The target is a copper type II ascorbate-dependent monooxygenase C-terminal domain-containing protein from Chloroflexota.

Target sequence: MLTIKVIMNSCMEEVLAFKCCNIPNQNLEMHVRNVGDRPVTVLSRFSLENDRAVWDYGLLFPPWEQTLAPGEAVAYYCSMDPLLWEQYAVISLFDKEGRVYRFPTREITEYPTCGADGTL

Starting minibinder: SDEELEEFMRKYEEEPDYSSLFKFLARLYFRADERSISQLRKLIKFFKEKGYHKEAAQAERLLKYLLSQ

Structure prediction before any mutation:
């Protein structure tokens, strides 16, 4: 069993304090936790779904599968247009055994405020 | 320049955080140039010297991935 929290981070460039403009903006963070009692190997991909379409996304870091022991959490990072993200109601994750984990995007997405984050 | 690498290494010694490691590795992965490879080699050496073997393994995995591309 997995839970997910997605952070749509509009301030990633500022927070990471990178001074090089050559570094791509990875504004989407997917935090995945194994809340079950068995190990789960999560694939480095997800799907977004709405009434009309399904989109498969595979350009994530890490680009390899990750095995989560019970209670462990891992993160995946990618670039995501927030307007595109909001068009889809469901995100699906996949494990190595072919299980599909579906989450309503609206319930699991956080939009941190970045105007006051200058305190960091 | 290696300023960003040295800043990361300093902060990691003060407060090890696997999430911050993966954020840094993500930057190196998406940049995917010769500087990323050079920084990964230095980062692996740092982790091994400090006994951070799980972290070294993650950085090594990324390095091998980039070199195989």
């Amino acid at each position: 069993m997995l839970t997910i929290k997605v952070i749509m981070n509009s301030c990633m460039e500022e927070v990471l304090a990178f001074k090089c403009c050559n570094i791509p903006n990875q504004n989407l963070e997917m935090h995945v936790r194994n809340v079950g009692d068995r190990p789960v190997t999560v694939l480095s991909r997800f799907s977004l779904e709405n009434d009309r379409a399904v989109w498969d996304y595979g350009l994530l870091f890490p680009p390899w599968e990750q095995t989560l022991a019970p209670g462990e959490a891992v993160a995946y990072y990618c670039s995501m247009d927030p307007l595109l993200w909001e068009q889809y109601a469901v995100i699906s994750l996949f494990d190595k055994e072919g299980r599909v984990y579906r989450f309503p995007t609206r319930e699991i997405t956080e939009y941190p405020t970045c105007g006051a984050d200058g305190t960091l | 320049s290696d300023e960003e690498l040295e800043e990361f290494m300093r902060k990691y010694e003060e407060e090890p955080d696997y999430s911050s490691l993966f954020k840094f590795l993500a930057r190196l992965y998406f940049r995917a140039d010769e500087r990323s490879i050079s920084q990964l080699r230095k980062l692996i050496k740092f982790f091994k010297e400090k006994g951070y073997h799980k972290e070294a393994a993650q950085a090594e995995r990324l390095l091998k991935y980039l070199l195989s591309q």

Every structure and outcome here comes from computer prediction, not from experiment.

Problem: In the binder's fourth helix, Arg61 rests on the target's Trp64, and Tyr65 on its Pro63 and Trp64. What does R61L + Y65R do?

Solution: The modelled interface deteriorates sharply, and the binder has no reliable placement. Losing the aromatic ring against this target loop may matter, but the two replacements cannot be judged separately.

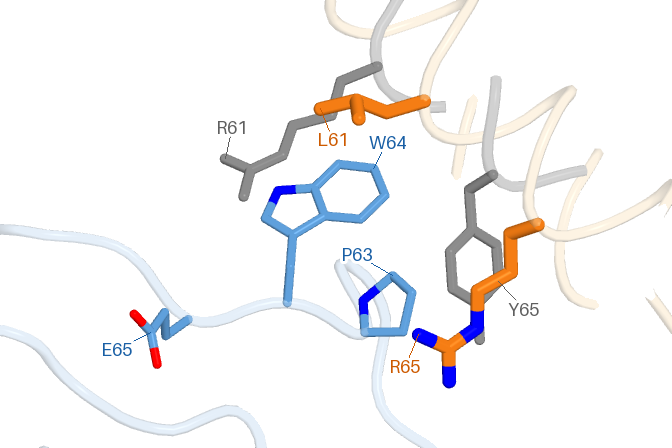
R61L + Y65R near the target's Pro63 and Trp64, with old side chains gray, new ones orange and target residues blue. In every panel, a dashed line is a polar contact in that particular model; the text goes by what most predictions agree on, which may be fewer bonds.

Problem: Leu25, in the binder's second helix, packs against the target's Phe61. How does L25T fare?

Solution: It is predicted to be very damaging, leaving the binding arrangement uncertain. Threonine is shorter, more polar and less suited to a helix, so it probably covers the ring poorly.

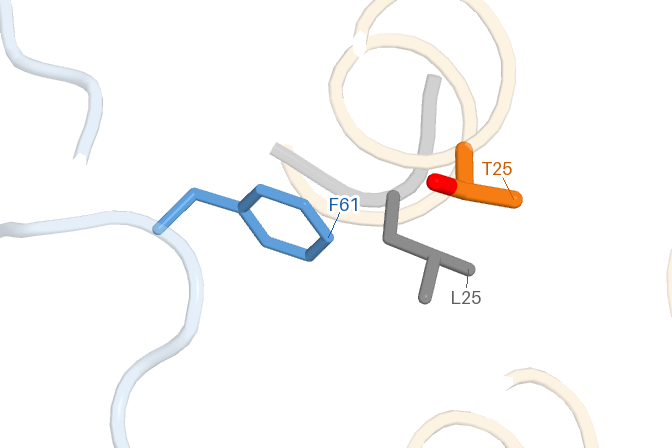
L25T beside the target's Phe61.

Problem: What happens when R61I alone replaces the binder arginine lying on the target's Trp64?

Solution: The modelled interface deteriorates, although Ile61 still touches Trp64. The contacts do not explain the loss, but a long, positively charged chain may suit the tryptophan better.

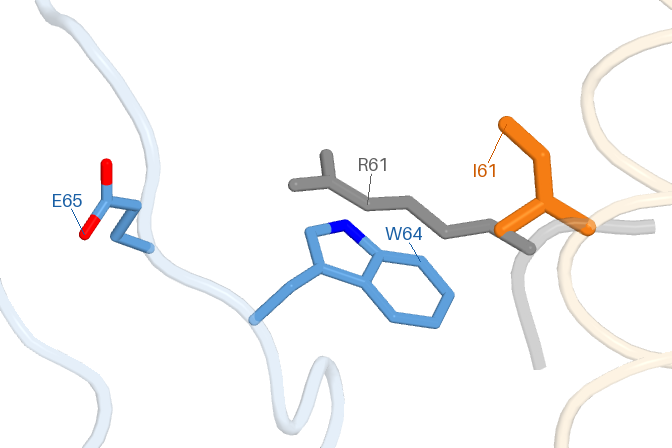
R61I near the target's Trp64 and Glu65.

Problem: The binder's Arg27, in the second helix, contacts the target's Phe18 and Ile23, while Arg61 meets Trp64. What follows from R27I + R61K?

Solution: The pair is predicted to be tolerated, with no real gain, and is not kept. Ile27 only grazes the target's Val15 and Ile23, and the binder's Phe30 trades Tyr77 for Leu59. Lys61 stays on Trp64, perhaps because it preserves arginine's reach and charge.

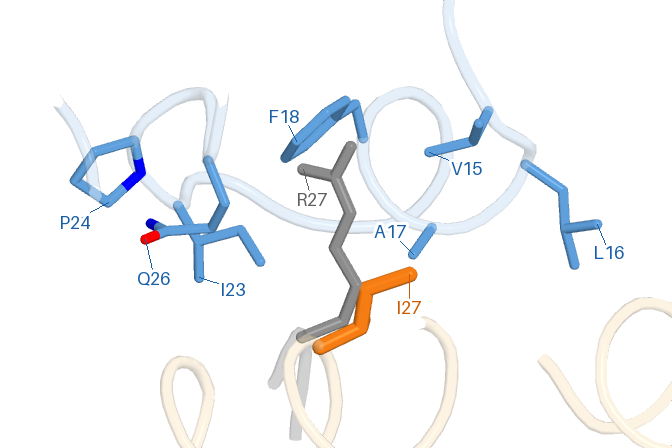
R27I near the target's Val15, Phe18 and Ile23.

Problem: Arg31, further along the binder's second helix, leans on the target's Ile23. What is the effect of R31V?

Solution: The prediction is that it is damaging, and no dependable pose emerges. A hydrophobic partner is evidently no guarantee that valine can stand in for arginine.

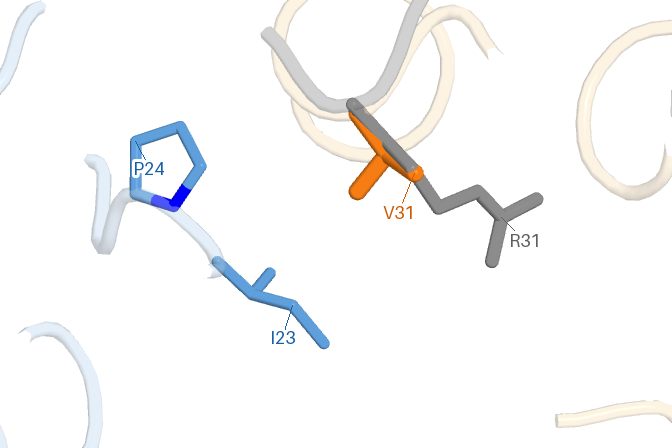
R31V near the target's Ile23 and Pro24.

Problem: The binder's Leu25 and fourth-helix Leu62 both touch the target's Phe61. How does L25K + L62V compare?

Solution: The modelled interface deteriorates severely, and the binder's position becomes unclear. Adding a charge and shortening a leucine could each spoil the nonpolar cover around Phe61.

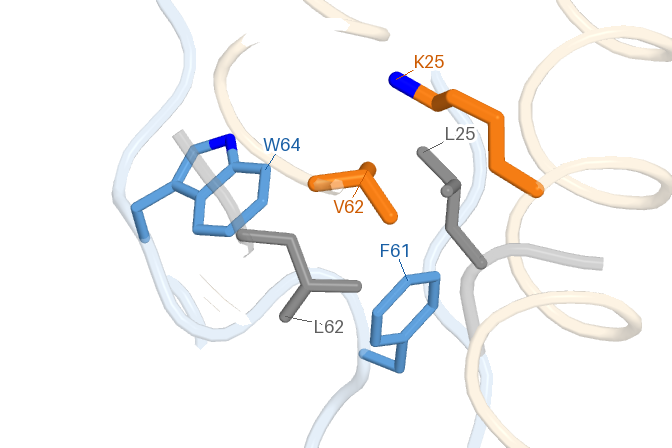
L25K + L62V near the target's Phe61 and Trp64.

Problem: L25I exchanges the binder leucine on the target's Phe61 for its isomer. What results?

Solution: This is predicted to be damaging. Ile25 retains Phe61 and the binder's Phe30 gains Leu59, but Arg27 loses the target's Phe18. Branching close to the backbone may disturb how the helix sits.

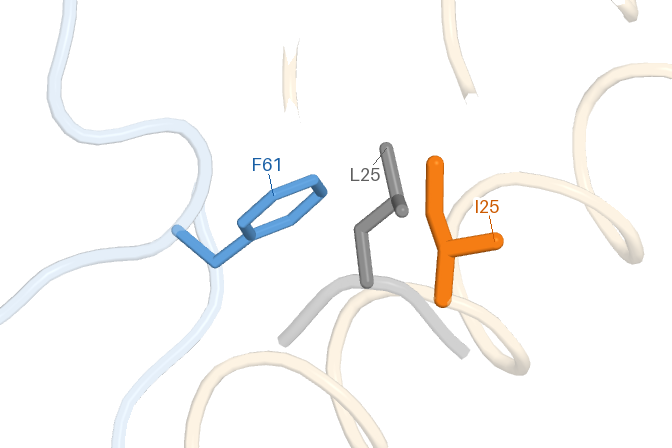
L25I beside the target's Phe61.

Problem: Phe30, in the binder's second helix, packs on the target's Gln26, Phe61 and Tyr77. What does F30Y bring?

Solution: The modelled interface deteriorates, with no trustworthy placement of the binder. The added hydroxyl may be awkward to accommodate at this site.

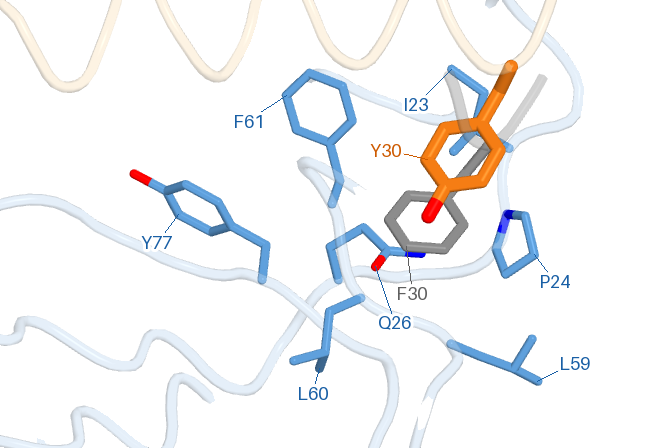
F30Y among the target's Gln26, Phe61 and Tyr77.

Problem: The binder's Phe22, in the second helix, lies against the target's Pro62. What comes of F22N?

Solution: It is predicted to be advantageous, and this candidate becomes the best design so far. Asn22 merely brushes the target's Phe61 and Tyr77, but the binder's Tyr29 and Phe30 now reach Leu59, and Phe30 also reaches Cys78. Removing the bulky ring may let the helix settle more snugly.

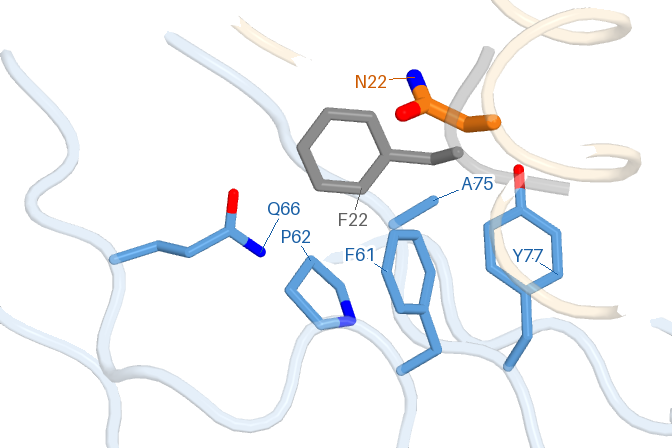
F22N near the target's Phe61, Pro62 and Tyr77.

Problem: With Asn22 in place, the binder's Arg31 touches the target's Ile23, and Leu62 touches Phe61. How does R31L + L62F perform?

Solution: The modelled interface deteriorates. Phe62 spans the target's Phe61 and Trp64, while Leu31 hardly reaches Ile23. Losing arginine may be the cost, though neither replacement is isolated.

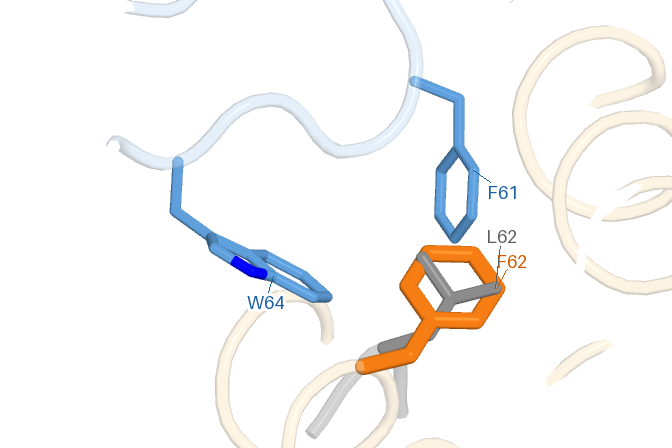
L62F near the target's Phe61 and Trp64.

Problem: R61Y puts a ring where the binder's arginine meets the target's Trp64. How does the interface respond?

Solution: The replacement is predicted to be highly damaging. Tyr61 keeps Trp64, yet the binder's Tyr29 loses Leu59 and Phe30 loses Cys78. A rigid, uncharged side chain here may shift the whole binder.

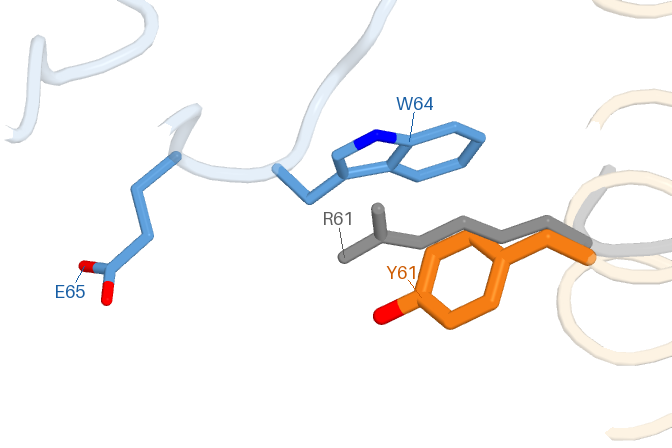
R61Y near the target's Trp64 and Glu65.

Problem: Ala26, in the binder's second helix, sits against the target's Phe61 and Tyr77, and Tyr65 against Pro63 and Trp64. What about A26E + Y65W?

Solution: The modelled interface deteriorates greatly and has no well-defined pose. Glutamate plausibly forces bulk and charge into a tight aromatic site, though the larger tryptophan could contribute.

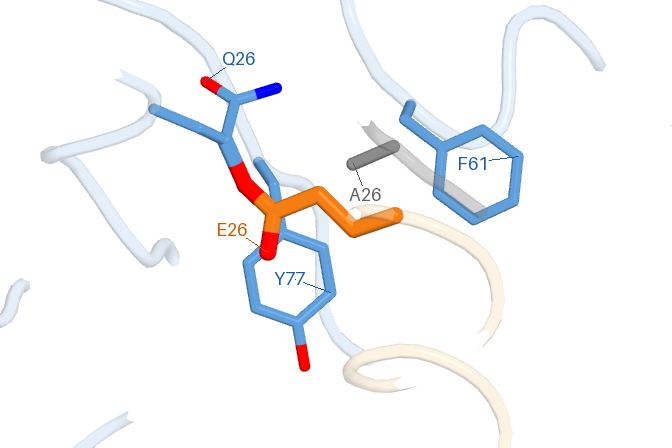
A26E near the target's Phe61 and Tyr77.

Problem: Glu7, in the binder's first helix, makes no consistent target contact, while Arg31 meets Ile23. What does E7L + R31I yield?

Solution: The pair is predicted to be damaging. Leu7 finds no steady partner and Ile31 still packs on the target's Ile23, so the contacts leave the decline unexplained.

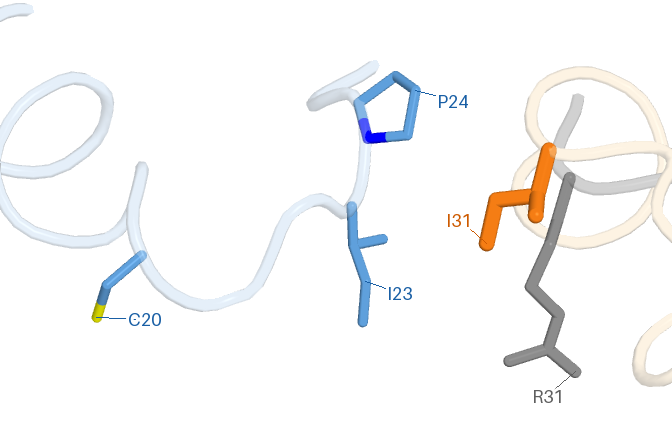
R31I near the target's Ile23 and Pro24.

Problem: E7G + L25Y replaces that same binder glutamate and the leucine on the target's Phe61. What is the outcome?

Solution: A large deterioration appears in the modelled interface. Gly7 has no steady contact and Tyr25 stays on Phe61, but the binder's Tyr29 loses the target's Leu59. Tyrosine may be too bulky, and glycine may loosen the first helix.

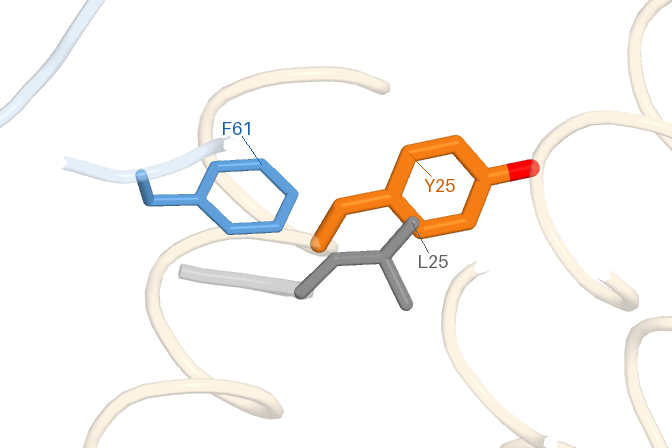
L25Y beside the target's Phe61.

Problem: How does A26R fare, where the binder's alanine faces the target's Phe61 and Tyr77?

Solution: It is predicted to be severely damaging, with no credible binding arrangement. Both charges have now fared badly here, suggesting too little room for a long polar chain.

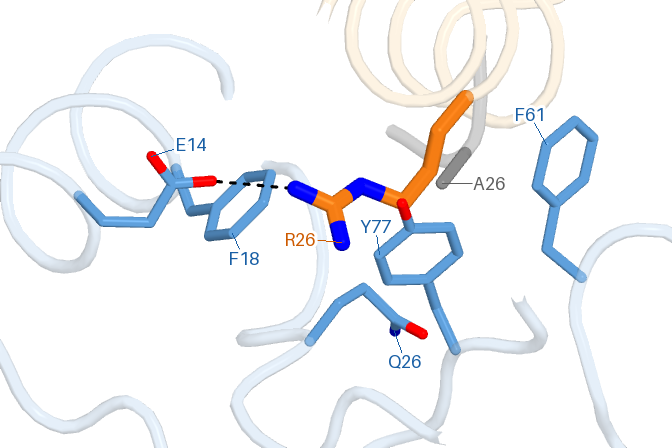
A26R near the target's Phe61 and Tyr77.

Problem: R31M offers a long, uncharged chain in place of the binder arginine on the target's Ile23. What happens?

Solution: The modelled interface deteriorates. Met31 leaves Ile23 and only skims the target's Pro24. Every candidate with a hydrophobic residue here has lost ground, so arginine's charged tip probably matters, although no salt bridge is evident.

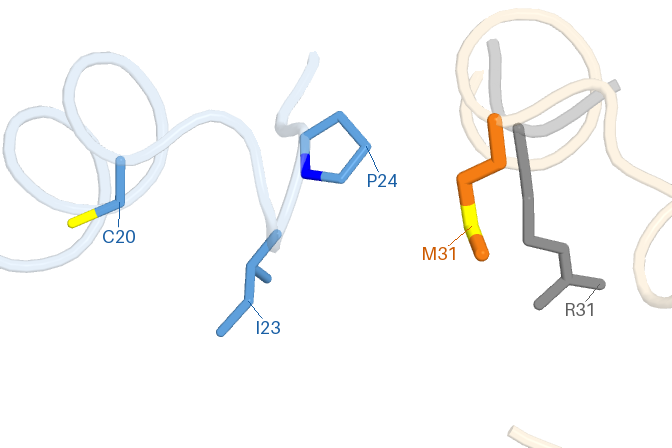
R31M near the target's Ile23 and Pro24.

Problem: The binder's first-helix Glu4 touched the target's Phe18 at the start, but has no steady partner in the best design so far. What does E4V do?

Solution: The modelled interface improves, and Val4 is carried forward. It packs on the target's Ala17, while the binder's Arg27 picks up Glu14. A compact nonpolar group probably suits this short target helix better than a carboxylate.

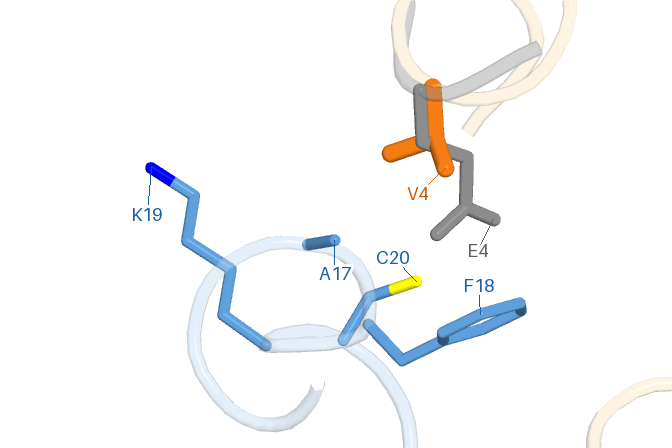
E4V near the target's Ala17 and Phe18.

Problem: In the binder's second helix, Lys23 forms a salt bridge with the target's Glu29 and packs on Tyr77, while Tyr29 contacts Leu59, Phe61 and Pro63. What is the effect of K23R + Y29F?

Solution: Together they are predicted to be advantageous, and both are kept. Arg23 preserves lysine's contacts and also packs against Glu29. Phe29 keeps tyrosine's partners, while the binder's Arg27 loses Glu14. Arginine's broader tip or a less polar ring on the nonpolar loop could explain the gain.

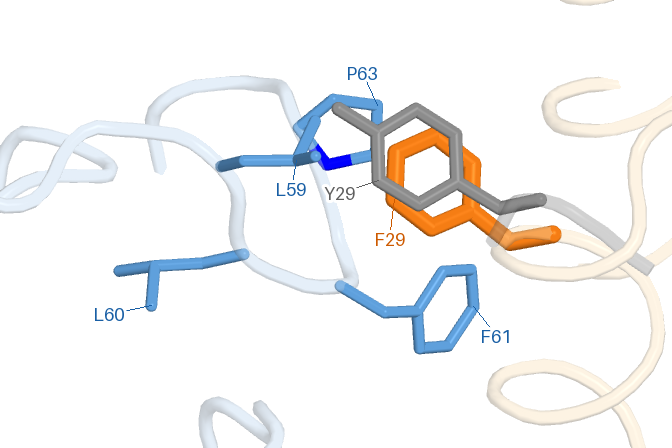
Y29F near the target's Leu59, Phe61 and Pro63.

Problem: The binder's second-helix Phe24 rests on the target's Phe18, and Phe30 now contacts Gln26, Leu59, Leu60 and Cys78. How does F24S + F30Y compare?

Solution: The modelled interface deteriorates. Tyr30 hydrogen bonds to the target backbone at Leu59 and Tyr77 but loses Leu60, and Val4 gains Leu16. Ser24 gives up Phe18 for a faint touch on Val15, and the binder's Arg31 also loses Phe18. The hydrogen bonds apparently do not repay the lost packing, though the cost cannot be assigned to either replacement alone.

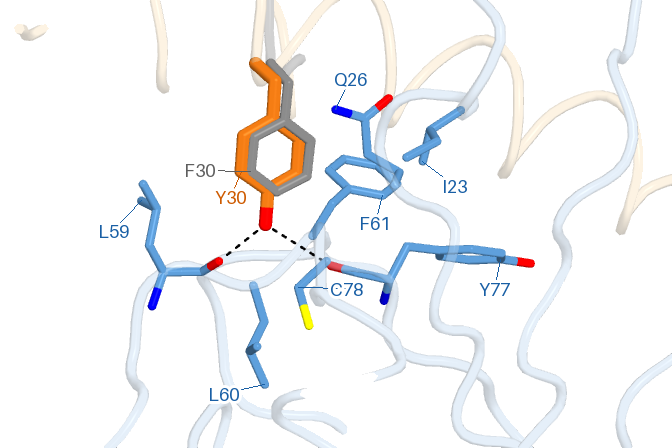
F30Y among the target's Gln26, Leu59, Tyr77 and Cys78.

The best design overall carries E4V + F22N + K23R + Y29F. Its interface is confidently modelled and predicted to be far better than the starting one.

Final sequence: SDEVLEEFMRKYEEEPDYSSLNRFLARLFFRADERSISQLRKLIKFFKEKGYHKEAAQAERLLKYLLSQ

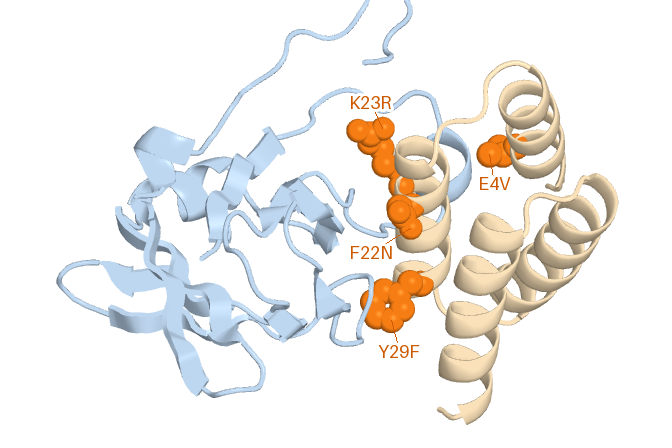
The final complex, with the target pale blue, the binder pale orange and the changed side chains as orange spheres.

The predictions favor a binder whose second helix fits closely against the target's Phe61, Tyr77 and nearby loop residues. That means leucine at binder position 25, a small alanine at 26, phenylalanine at 29 and 30, and asparagine rather than phenylalanine at 22. Arg23 supplies the salt bridge to the target's Glu29.

On one side, the binder's Phe24, Arg27, Leu28 and Arg31 cover the target's Phe18, with Arg27 also hydrogen bonding to Asn25, Arg31 reaching Ile23 and Val4 meeting Ala17. On the other, Leu62 and Tyr65 rest on the target's Phe61 and Pro63, and a long, positive side chain at binder position 61 lies on Trp64.

The predictions argue against long charged residues at binder position 26, departures from leucine at 25, a hydroxyl on the ring at 30, and hydrophobic substitutes for the arginines at 31 and 61, even where the original contact survives.